Designing an antibody Fv against YtxJ

The target is the bacterial bacillithiol system redox-active protein YtxJ.

Target sequence: MNKLQSVEDLAEALHESIERPILLFKHSLTCPISTRALNELQSYLEHADSRISYKLITVQTARGVSDEAASKLRLTHQSPQAILVRNGREVWSASHFDITASALAEAIRRAVG

Starting heavy and light chains, each numbered sequentially: VH: QVQLQESGPGLVAPSQSLSITCTVSGFSLTSYSVNWVRQPPGKGLEWLGMIVYYGDKVYNSALKSRLSISKDNSKSQVFLKMNSLHTDDTARYYCARSDQYGMDYWGQGTTVTVSS VL: DIVLTQSPASLSASVGETVTITCRASGNVDKELAWYQQKQGKSPQLLVYYASFLADGVPSRFSGSGSGTQYSLKINSLQPDDFGSYYCQHSYETITFGGGTKLEIK

Predicted complex (target, then binder):
């Protein structure tokens, strides 16, 4: 899973979403629910669809990236938050307890299928 | 059984540095995050910072310039260093494990007195 | 940073009574709020996480509630072992504890 550490990294990821979908995951280091959601994502990644690129935004160390993602995608910031992006646009998102391995698998299957 | 135990210097002079070691057992530092929390005598709890199970760190913003947290996974130890001590840093210092539910296990704490 | 204000700061109550302690955040903490109990001379213990879920081993007479900026801890039918200090704590982007509420026997 690739960390986005600059707004330039985010711009490259959004550009990549024109050719292949990307999953952005916003993670909060201090939030126990974010830890649970990251574990769900990691469980999904054991059988990850290789047609999707997976990106991590850590709120505490990449706040500018997190803010820019919220602005560019026109989504209210949440953490944890999973955002599936295609053609520079959000096509699915989930936050908090809605982030499960099965929800991720279903959303990604729809985006590539 | 899950246990955390703090070990520190007891008495430290102002302007010196504080080093405290948290030794853990019953769980792996690669699976759980560890927090540092202090409590001045007769006062409330103050969070100092944490080291996440995969190594990222977060610090209390008011103390960030003086704090350093690190760990050695193979020795089951987490380290707190605080520079430029003041008498206001006198407190009981705790380490506490956290997971997806919060700080579920705490050490007994170690008292550090900053005095001339 | 978001500040947590607990009220009351101290409270006297009798065994068998029901009490409610409140925690008000200066900004939305989105239910990322926990409650801890600290008995005299002991380490804190987790009671409630994510505003309303009980930690393992916590009696059902404890309950947490709230959302946004306002949260509560309710203790039904106080037992002698419940006296001590209670702290709320949020984890929204950073970690901060409330100032505490001391619960004393009347």
């Amino acid at each position: 899973m690739n960390k986005l550490q600059s707004v330039e990294d985010l711009a490259e990821a959004l550009h990549e979403s024109i050719e292949r979908p990307i999953l952005l995951f916003k993670h909060s280091l201090t939030c126990p629910i974010s830890t649970r959601a990251l574990n769900e994502l990691q469980s999904y990644l054991e059988h990850a669809d290789s047609r999707i690129s997976y990106k991590l935004i850590t709120v505490q160390t990449a706040r500018g990236v997190s803010d820019e993602a919220a602005s560019k995608l026109r989504l209210t910031h949440q953490s944890p938050q999973a955002i599936l992006v295609r053609n520079g646009r959000e096509v699915w998102s989930a936050s908090h307890f809605d982030i499960t391995a099965s929800a991720l698998a279903e959303a990604i299957r729809r985006a590539v299928g | 059984q899950v246990q955390l135990q703090e070990s520190g210097p007891g008495l430290v002079a102002p302007s010196q540095s504080l080093s405290i070691t948290c030794t853990v057992s019953g769980f792996s530092l690669t699976s759980y995050s560890v927090n540092w929390v202090r409590q001045p005598p007769g006062k409330g709890l103050e969070w100092l910072g944490m080291i996440v199970y995969y190594g990222d760190k977060v610090y209390n913003s008011a103390l960030k310039s003086r704090l350093s947290i690190s760990k050695d996974n193979s020795k089951s130890q987490v380290f707190l260093k605080m520079n430029s001590l003041h008498t206001d840093d006198t407190a009981r210092y705790y380490c506490a494990r956290s997971d997806q539910y919060g700080m579920d296990y705490w050490g007994q704490g170690t008292t550090v007195t900053v005095s001339s | 940073d978001i500040v947590l204000t607990q009220s009351p700061a101290s409270l006297s109550a009798s065994v068998g009574e029901t009490v409610t302690i409140t925690c008000r955040a200066s900004g939305n903490v989105d239910k990322e709020l926990a409650w801890y109990q600290q008995k005299q001379g002991k380490s804190p213990q987790l009671l409630v996480y994510y505003a309303s879920f009980l930690a393992d081993g916590v009696p059902s007479r404890f309950s947490g509630s709230g959302s946004g900026t306002q949260y509560s801890l309710k203790i039904n039918s106080l037992q002698p072992d419940d006296f001590g200090s209670y702290y709320c704590q949020h984890s929204y982007e950073t970690i901060t504890f409330g100032g505490g509420t001391k619960l004393e026997i009347k």

All structures and outcomes here are computed predictions, unconfirmed by experiment.

1. Does light Ser91Thr bind more tightly or more loosely than the starting design? More tightly, by prediction, and the change is kept. The starting design cannot be placed reliably on the target. Now light Thr91, in CDR-L3, makes a backbone hydrogen bond to target Thr30 and rests against target Pro32. Threonine's extra methyl group may suit the nonpolar proline ring.

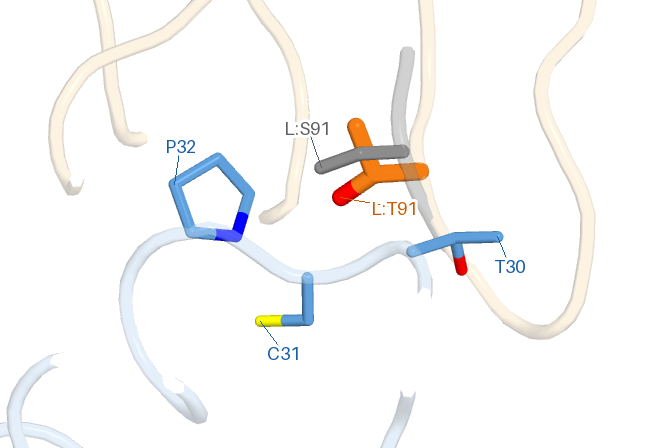
Light Ser91Thr beside target Thr30, Cys31 and Pro32, with the old side chain gray, the new one orange and target residues blue. Here and below, any dashes link polar atoms that lie close in one sampled model; the text follows the consensus of the predictions, so the two can differ.

2. Would heavy Asp99Glu/Gly102Met bind better or worse than the best design so far? Far worse, as modelled. Both original CDR-H3 residues just graze target Pro32, and enlarging them leaves no dependable binding arrangement. Space may be tight here, though the two changes cannot be judged separately.

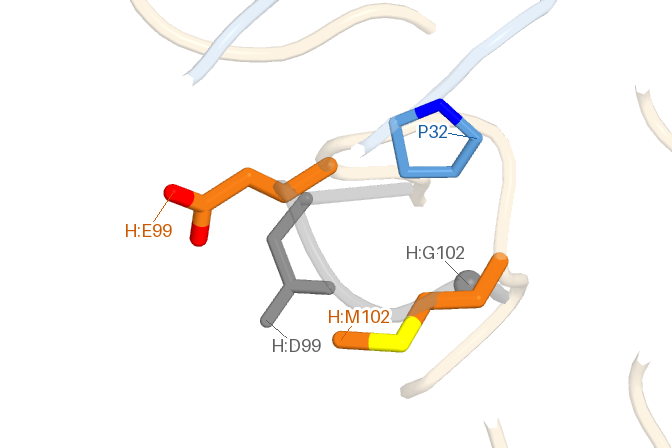
Heavy Asp99Glu/Gly102Met laid onto the earlier pose, near target Pro32.

3. What is the verdict on heavy Met50Thr: tighter, looser or the same? About the same predicted binding, so methionine stays. Shortening this CDR-H2 side chain gives up its packing against target Thr30, while heavy Tyr54 gains a hydrogen bond to target His27. The loss and gain may offset each other.

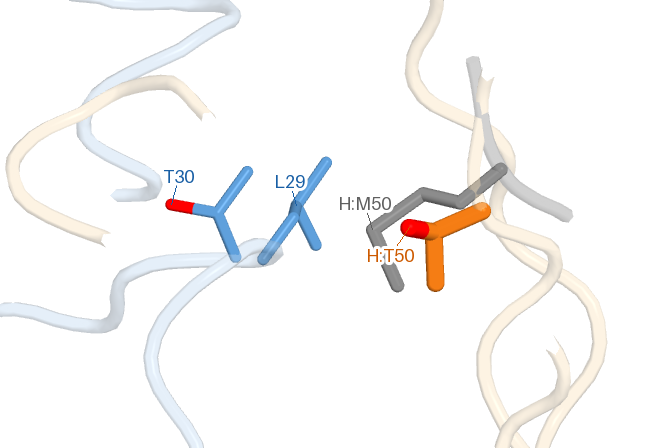
Heavy Met50Thr with target Leu29 and Thr30.

4. What happens to binding with heavy Tyr101Thr? It is predicted to improve, and the change carries forward. The CDR-H3 tyrosine only brushes target Pro32 and Arg36, and threonine brushes Pro32 alone. No new contact explains the gain, though a large ring that contributes so little may be awkward to accommodate.

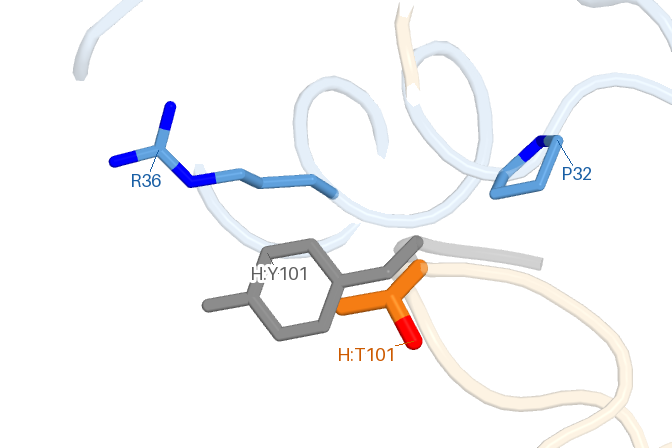
Heavy Tyr101Thr with target Pro32 and Arg36.

5. How does heavy Gly102His bind compared with the best design so far? Much more weakly, the prediction says. Glycine lies at the edge of contact with target Pro32, whereas the histidine variant has no reliable placement. This single change suggests that CDR-H3 needs glycine's small size or backbone freedom here.

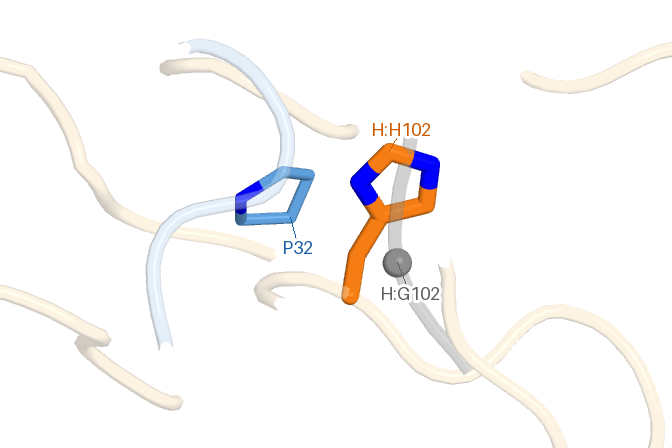
Heavy Gly102His laid onto the earlier pose, near target Pro32.

6. Can heavy Asp99Ser out-bind the best design so far? Yes, it is predicted to, and serine is adopted. Old and new residues alike only skim target Pro32, so the contacts do not explain the improvement. Perhaps a smaller, uncharged side chain is easier to fit within CDR-H3.

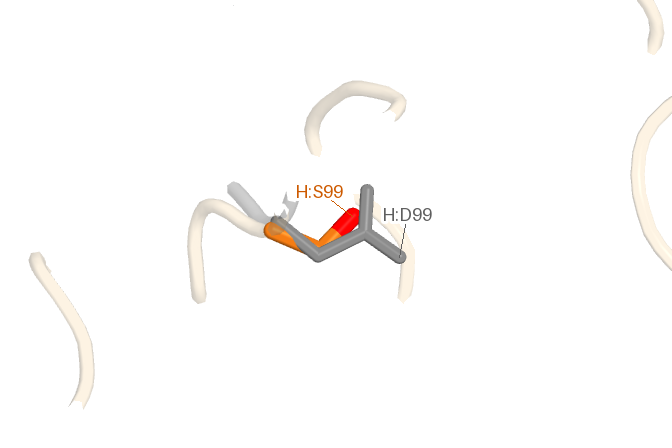
Heavy Asp99Ser, with no target residue close enough to be drawn.

7. Does light Tyr92Gly hold the target more tightly or more loosely? Far more loosely, as computed. This CDR-L3 tyrosine hardly reaches target His77, and glycine even gains a backbone hydrogen bond to target Gln60. But light Thr91 loses its packing against target Thr30 and Pro32, as does heavy Asp56 against target Leu29. The tyrosine may support a loop shape on which other contacts depend.

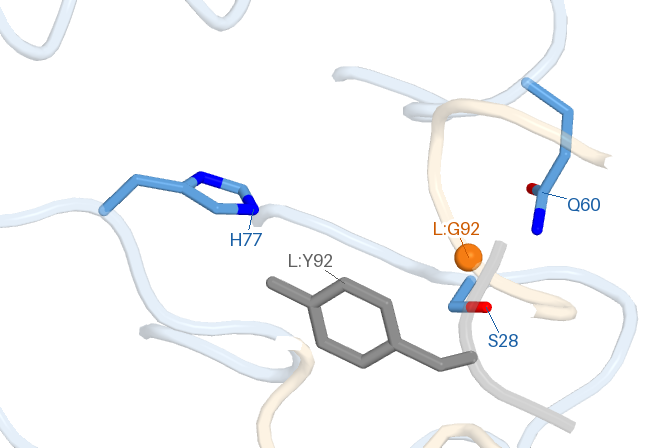
Light Tyr92Gly with target Ser28, Gln60 and His77.

8. Would heavy Gln100Tyr/light Tyr50Lys bind better or worse? Far worse, by prediction. Beforehand, heavy Gln100 in CDR-H3 lies against target Arg36, and light Tyr50 in CDR-L2 against target Ile33 and Phe97. Afterward, no convincing complex emerges. Charged lysine seems a poor match for that hydrophobic patch, but either change could be responsible.

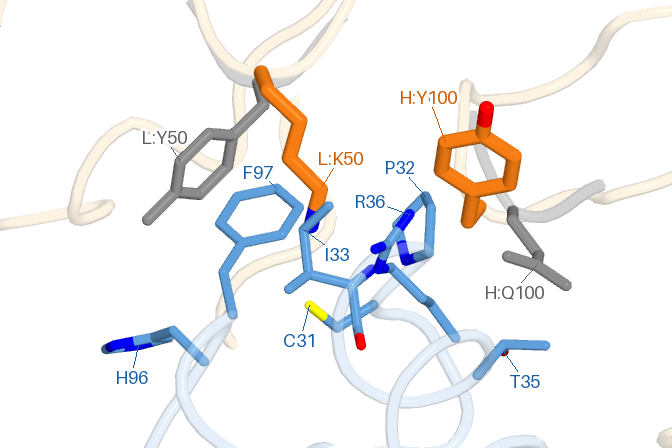
Heavy Gln100Tyr/light Tyr50Lys laid onto the earlier pose, with target residues including Ile33, Arg36 and Phe97.

9. Is light Tyr50Leu tighter, looser or the same? Much looser in the prediction. Without the tyrosine against target Ile33 and Phe97, the antibody again lacks a trustworthy placement. Leucine is hydrophobic, so that property alone appears insufficient. The patch probably favors the reach and flat face of an aromatic ring.

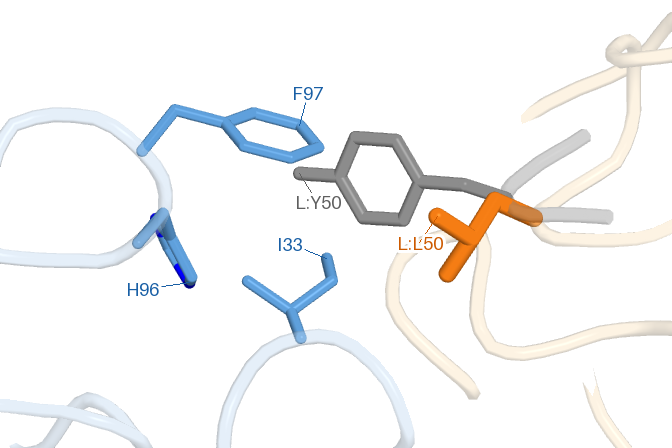
Light Tyr50Leu with target Ile33, His96 and Phe97.

10. What happens if light Thr91Ser restores the starting residue? Predicted binding is roughly unchanged, and threonine stays. Serine keeps the backbone hydrogen bond and packing with target Thr30, losing only the contact with target Pro32. The methyl group that helps in the first variant thus seems dispensable now, perhaps because the CDR-H3 changes support the interface.

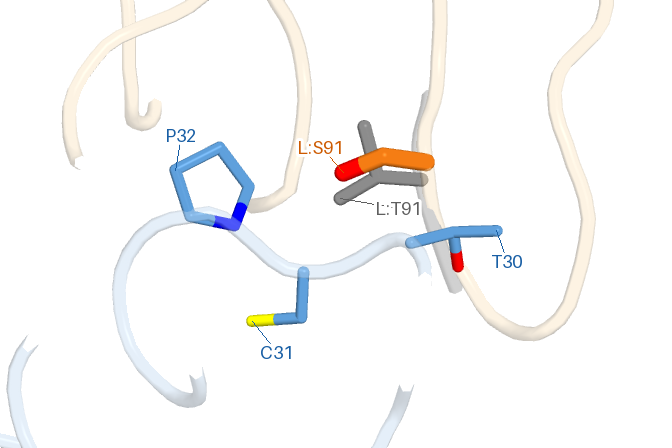
Light Thr91Ser with target Thr30, Cys31 and Pro32.

11. How does heavy Asp56Glu/light Phe53Leu compare with the best design so far? It is predicted to bind more tightly, and both changes are kept. In CDR-H2, heavy Glu56 retains aspartate's salt bridge to target Lys3 and its packing against target Leu29. In CDR-L2, light Leu53 meets target Phe97 as phenylalanine does. Elsewhere, heavy Tyr54 gains a hydrogen bond to target His27. Glutamate's longer reach might let its loop settle better, but neither change can take the credit alone.

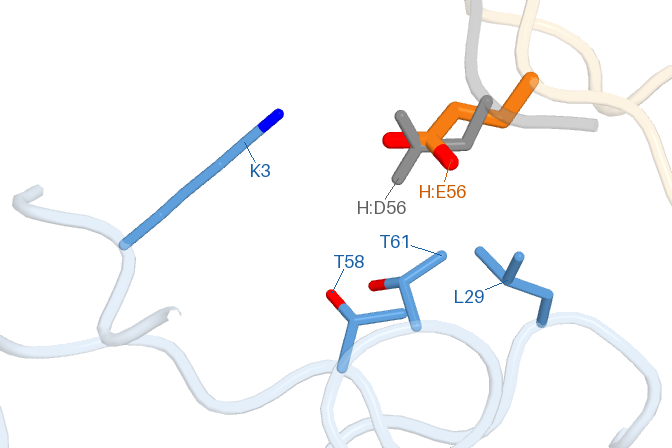
Heavy Asp56Glu with target Lys3, Leu29, Thr58 and Thr61.

12. Can heavy Gln100Thr/light Glu93Thr out-bind the best design so far? No, the prediction is about a tie, and neither change is adopted. Heavy Thr100 keeps the packing against target Arg36 and adds target Thr35. Light Thr93, in CDR-L3, keeps the backbone hydrogen bond to target Gln60 but loses glutamate's salt bridge to target Arg63 and contact with target Val59. A gain in one loop may balance a loss in the other.

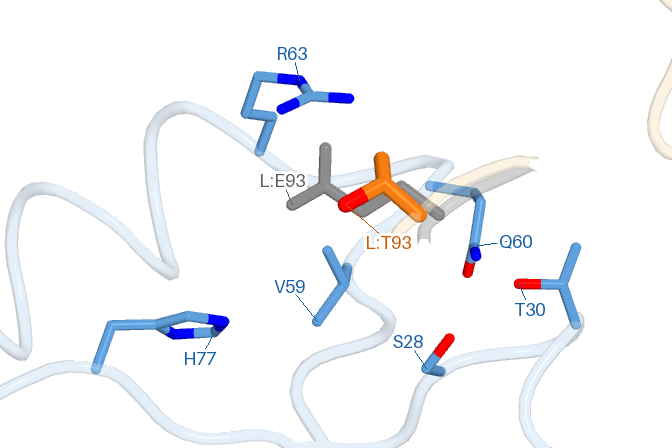
Light Glu93Thr with target residues including Val59, Gln60 and Arg63.

13. Does light Thr91Ser/Thr94Gly bind more tightly or more loosely? More loosely, as modelled. In CDR-L3, light Gly94 replaces a glancing contact with target Thr30 by a backbone hydrogen bond. Light Ser91 keeps its own backbone bond but stops packing against target Thr30 and Pro32. Light Glu93 trades its backbone bond to target Gln60 for hydrogen bonds to target His77 and Ser79, and heavy Tyr54 loses its bond to target His27. The interface appears to shift at a net cost.

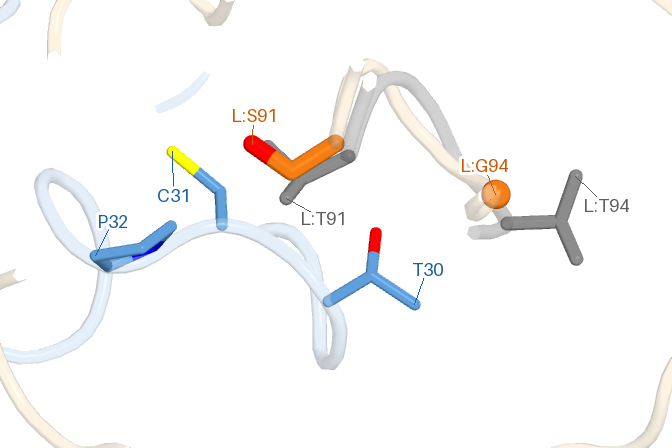
Light Thr91Ser/Thr94Gly with target Thr30, Cys31 and Pro32.

14. Would light Thr94Gly alone bind better or worse than the best design so far? Worse, by prediction. The same hydrogen bonds form and break as in the previous variant, and light Thr91 loses its packing against target Thr30. Glycine is therefore enough to cause the setback, possibly by loosening CDR-L3. New hydrogen bonds need not repay the contacts they displace.

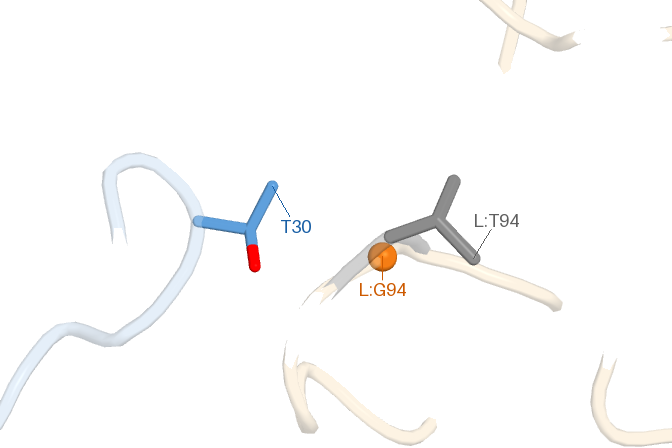
Light Thr94Gly with target Thr30.

15. What is the verdict on heavy Gly102Tyr/light Thr91Ser? Far looser predicted binding. Heavy Gly102 and light Thr91 both sit by target Pro32, but the variant finds no credible position on the target. Since light Thr91Ser alone matters little in an earlier design, suspicion falls on the tyrosine. That fits the results with methionine and histidine at heavy position 102.

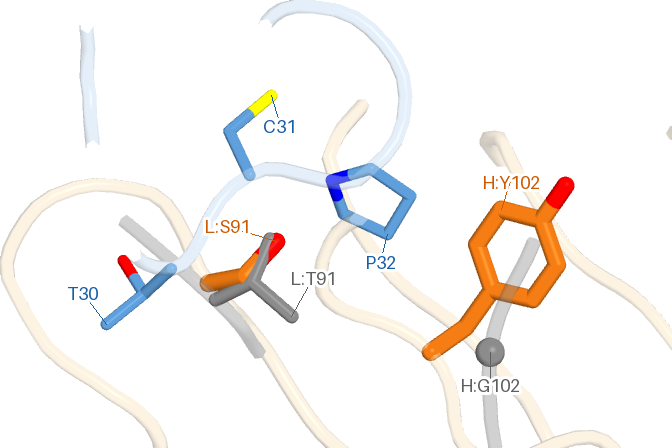
Heavy Gly102Tyr/light Thr91Ser laid onto the earlier pose, with target Thr30, Cys31 and Pro32.

16. What happens to binding with light Asp30Ser/Thr94Gly? It is predicted to weaken greatly. In CDR-L1, serine loses aspartate's hydrogen bond to target His96 and finds no lasting replacement. Light Gly94 again bonds to target Thr30, and light Glu93 to target His77 and Ser79. Heavy Tyr54 loses its bond to target His27, while heavy Val58 and light Thr91 stop packing against target Thr30. The drop exceeds that of light Thr94Gly alone, suggesting that the aspartate matters, at least alongside this glycine.

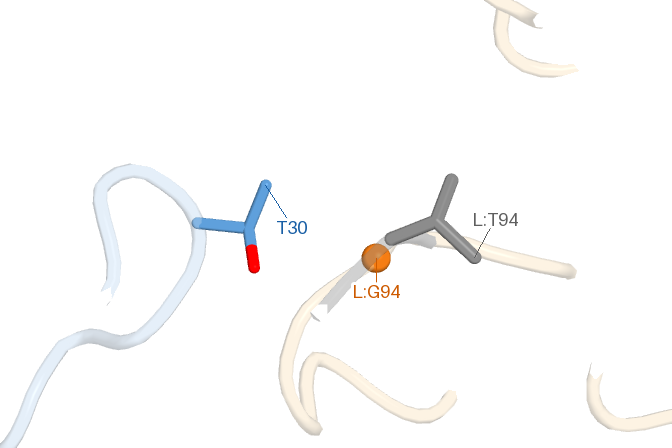
Light Thr94Gly in the light Asp30Ser/Thr94Gly variant, with target Thr30.

The best design overall is variant 11, carrying heavy Asp56Glu/Asp99Ser/Tyr101Thr and light Phe53Leu/Ser91Thr. It is predicted to bind far better than the starting design, with moderate confidence in the modelled interface.

Final sequences: VH: QVQLQESGPGLVAPSQSLSITCTVSGFSLTSYSVNWVRQPPGKGLEWLGMIVYYGEKVYNSALKSRLSISKDNSKSQVFLKMNSLHTDDTARYYCARSSQTGMDYWGQGTTVTVSS VL: DIVLTQSPASLSASVGETVTITCRASGNVDKELAWYQQKQGKSPQLLVYYASLLADGVPSRFSGSGSGTQYSLKINSLQPDDFGSYYCQHTYETITFGGGTKLEIK

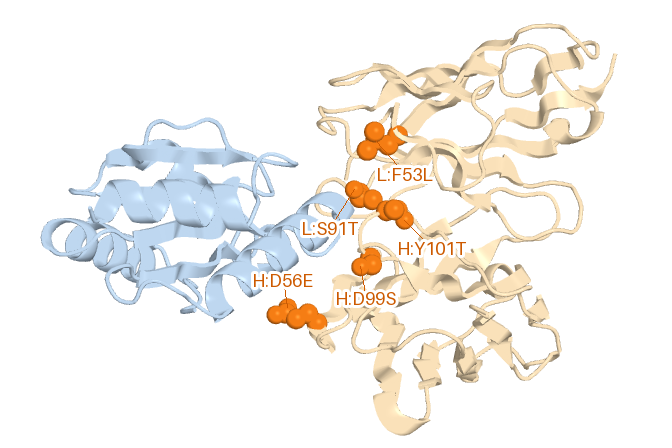
The final complex, with the target pale blue, the binder pale orange and side chains that differ from the start as orange spheres.

What, then, does this target want from a binder? The predictions favor close packing around its Leu29 and Thr30, supplied by heavy Met50, Val52, Tyr54, Glu56 and Val58 and light Thr91 and Ile95. Threonine is tolerated at heavy position 50, as is serine at light position 91 once CDR-H3 is trimmed. Target Ile33 and Phe97 favor an aromatic side chain at light position 50, with light Leu53 alongside.

Around this packing, the favored design sets acidic heavy Glu56 and light Glu93 opposite target Lys3 and Arg63, though the latter salt bridge may be expendable. Hydrogen bonds join heavy Tyr53 to target Asn39, heavy Tyr54 to target His27, and light Asp30 to target His96. Near target Pro32, the predictions favor small residues: heavy Ser99, Thr101 and Gly102. They disfavor bulk at heavy position 102, loss of the ring at light position 50, and glycine at light positions 92 and 94, where the original residues seem to matter despite scant contact with the target.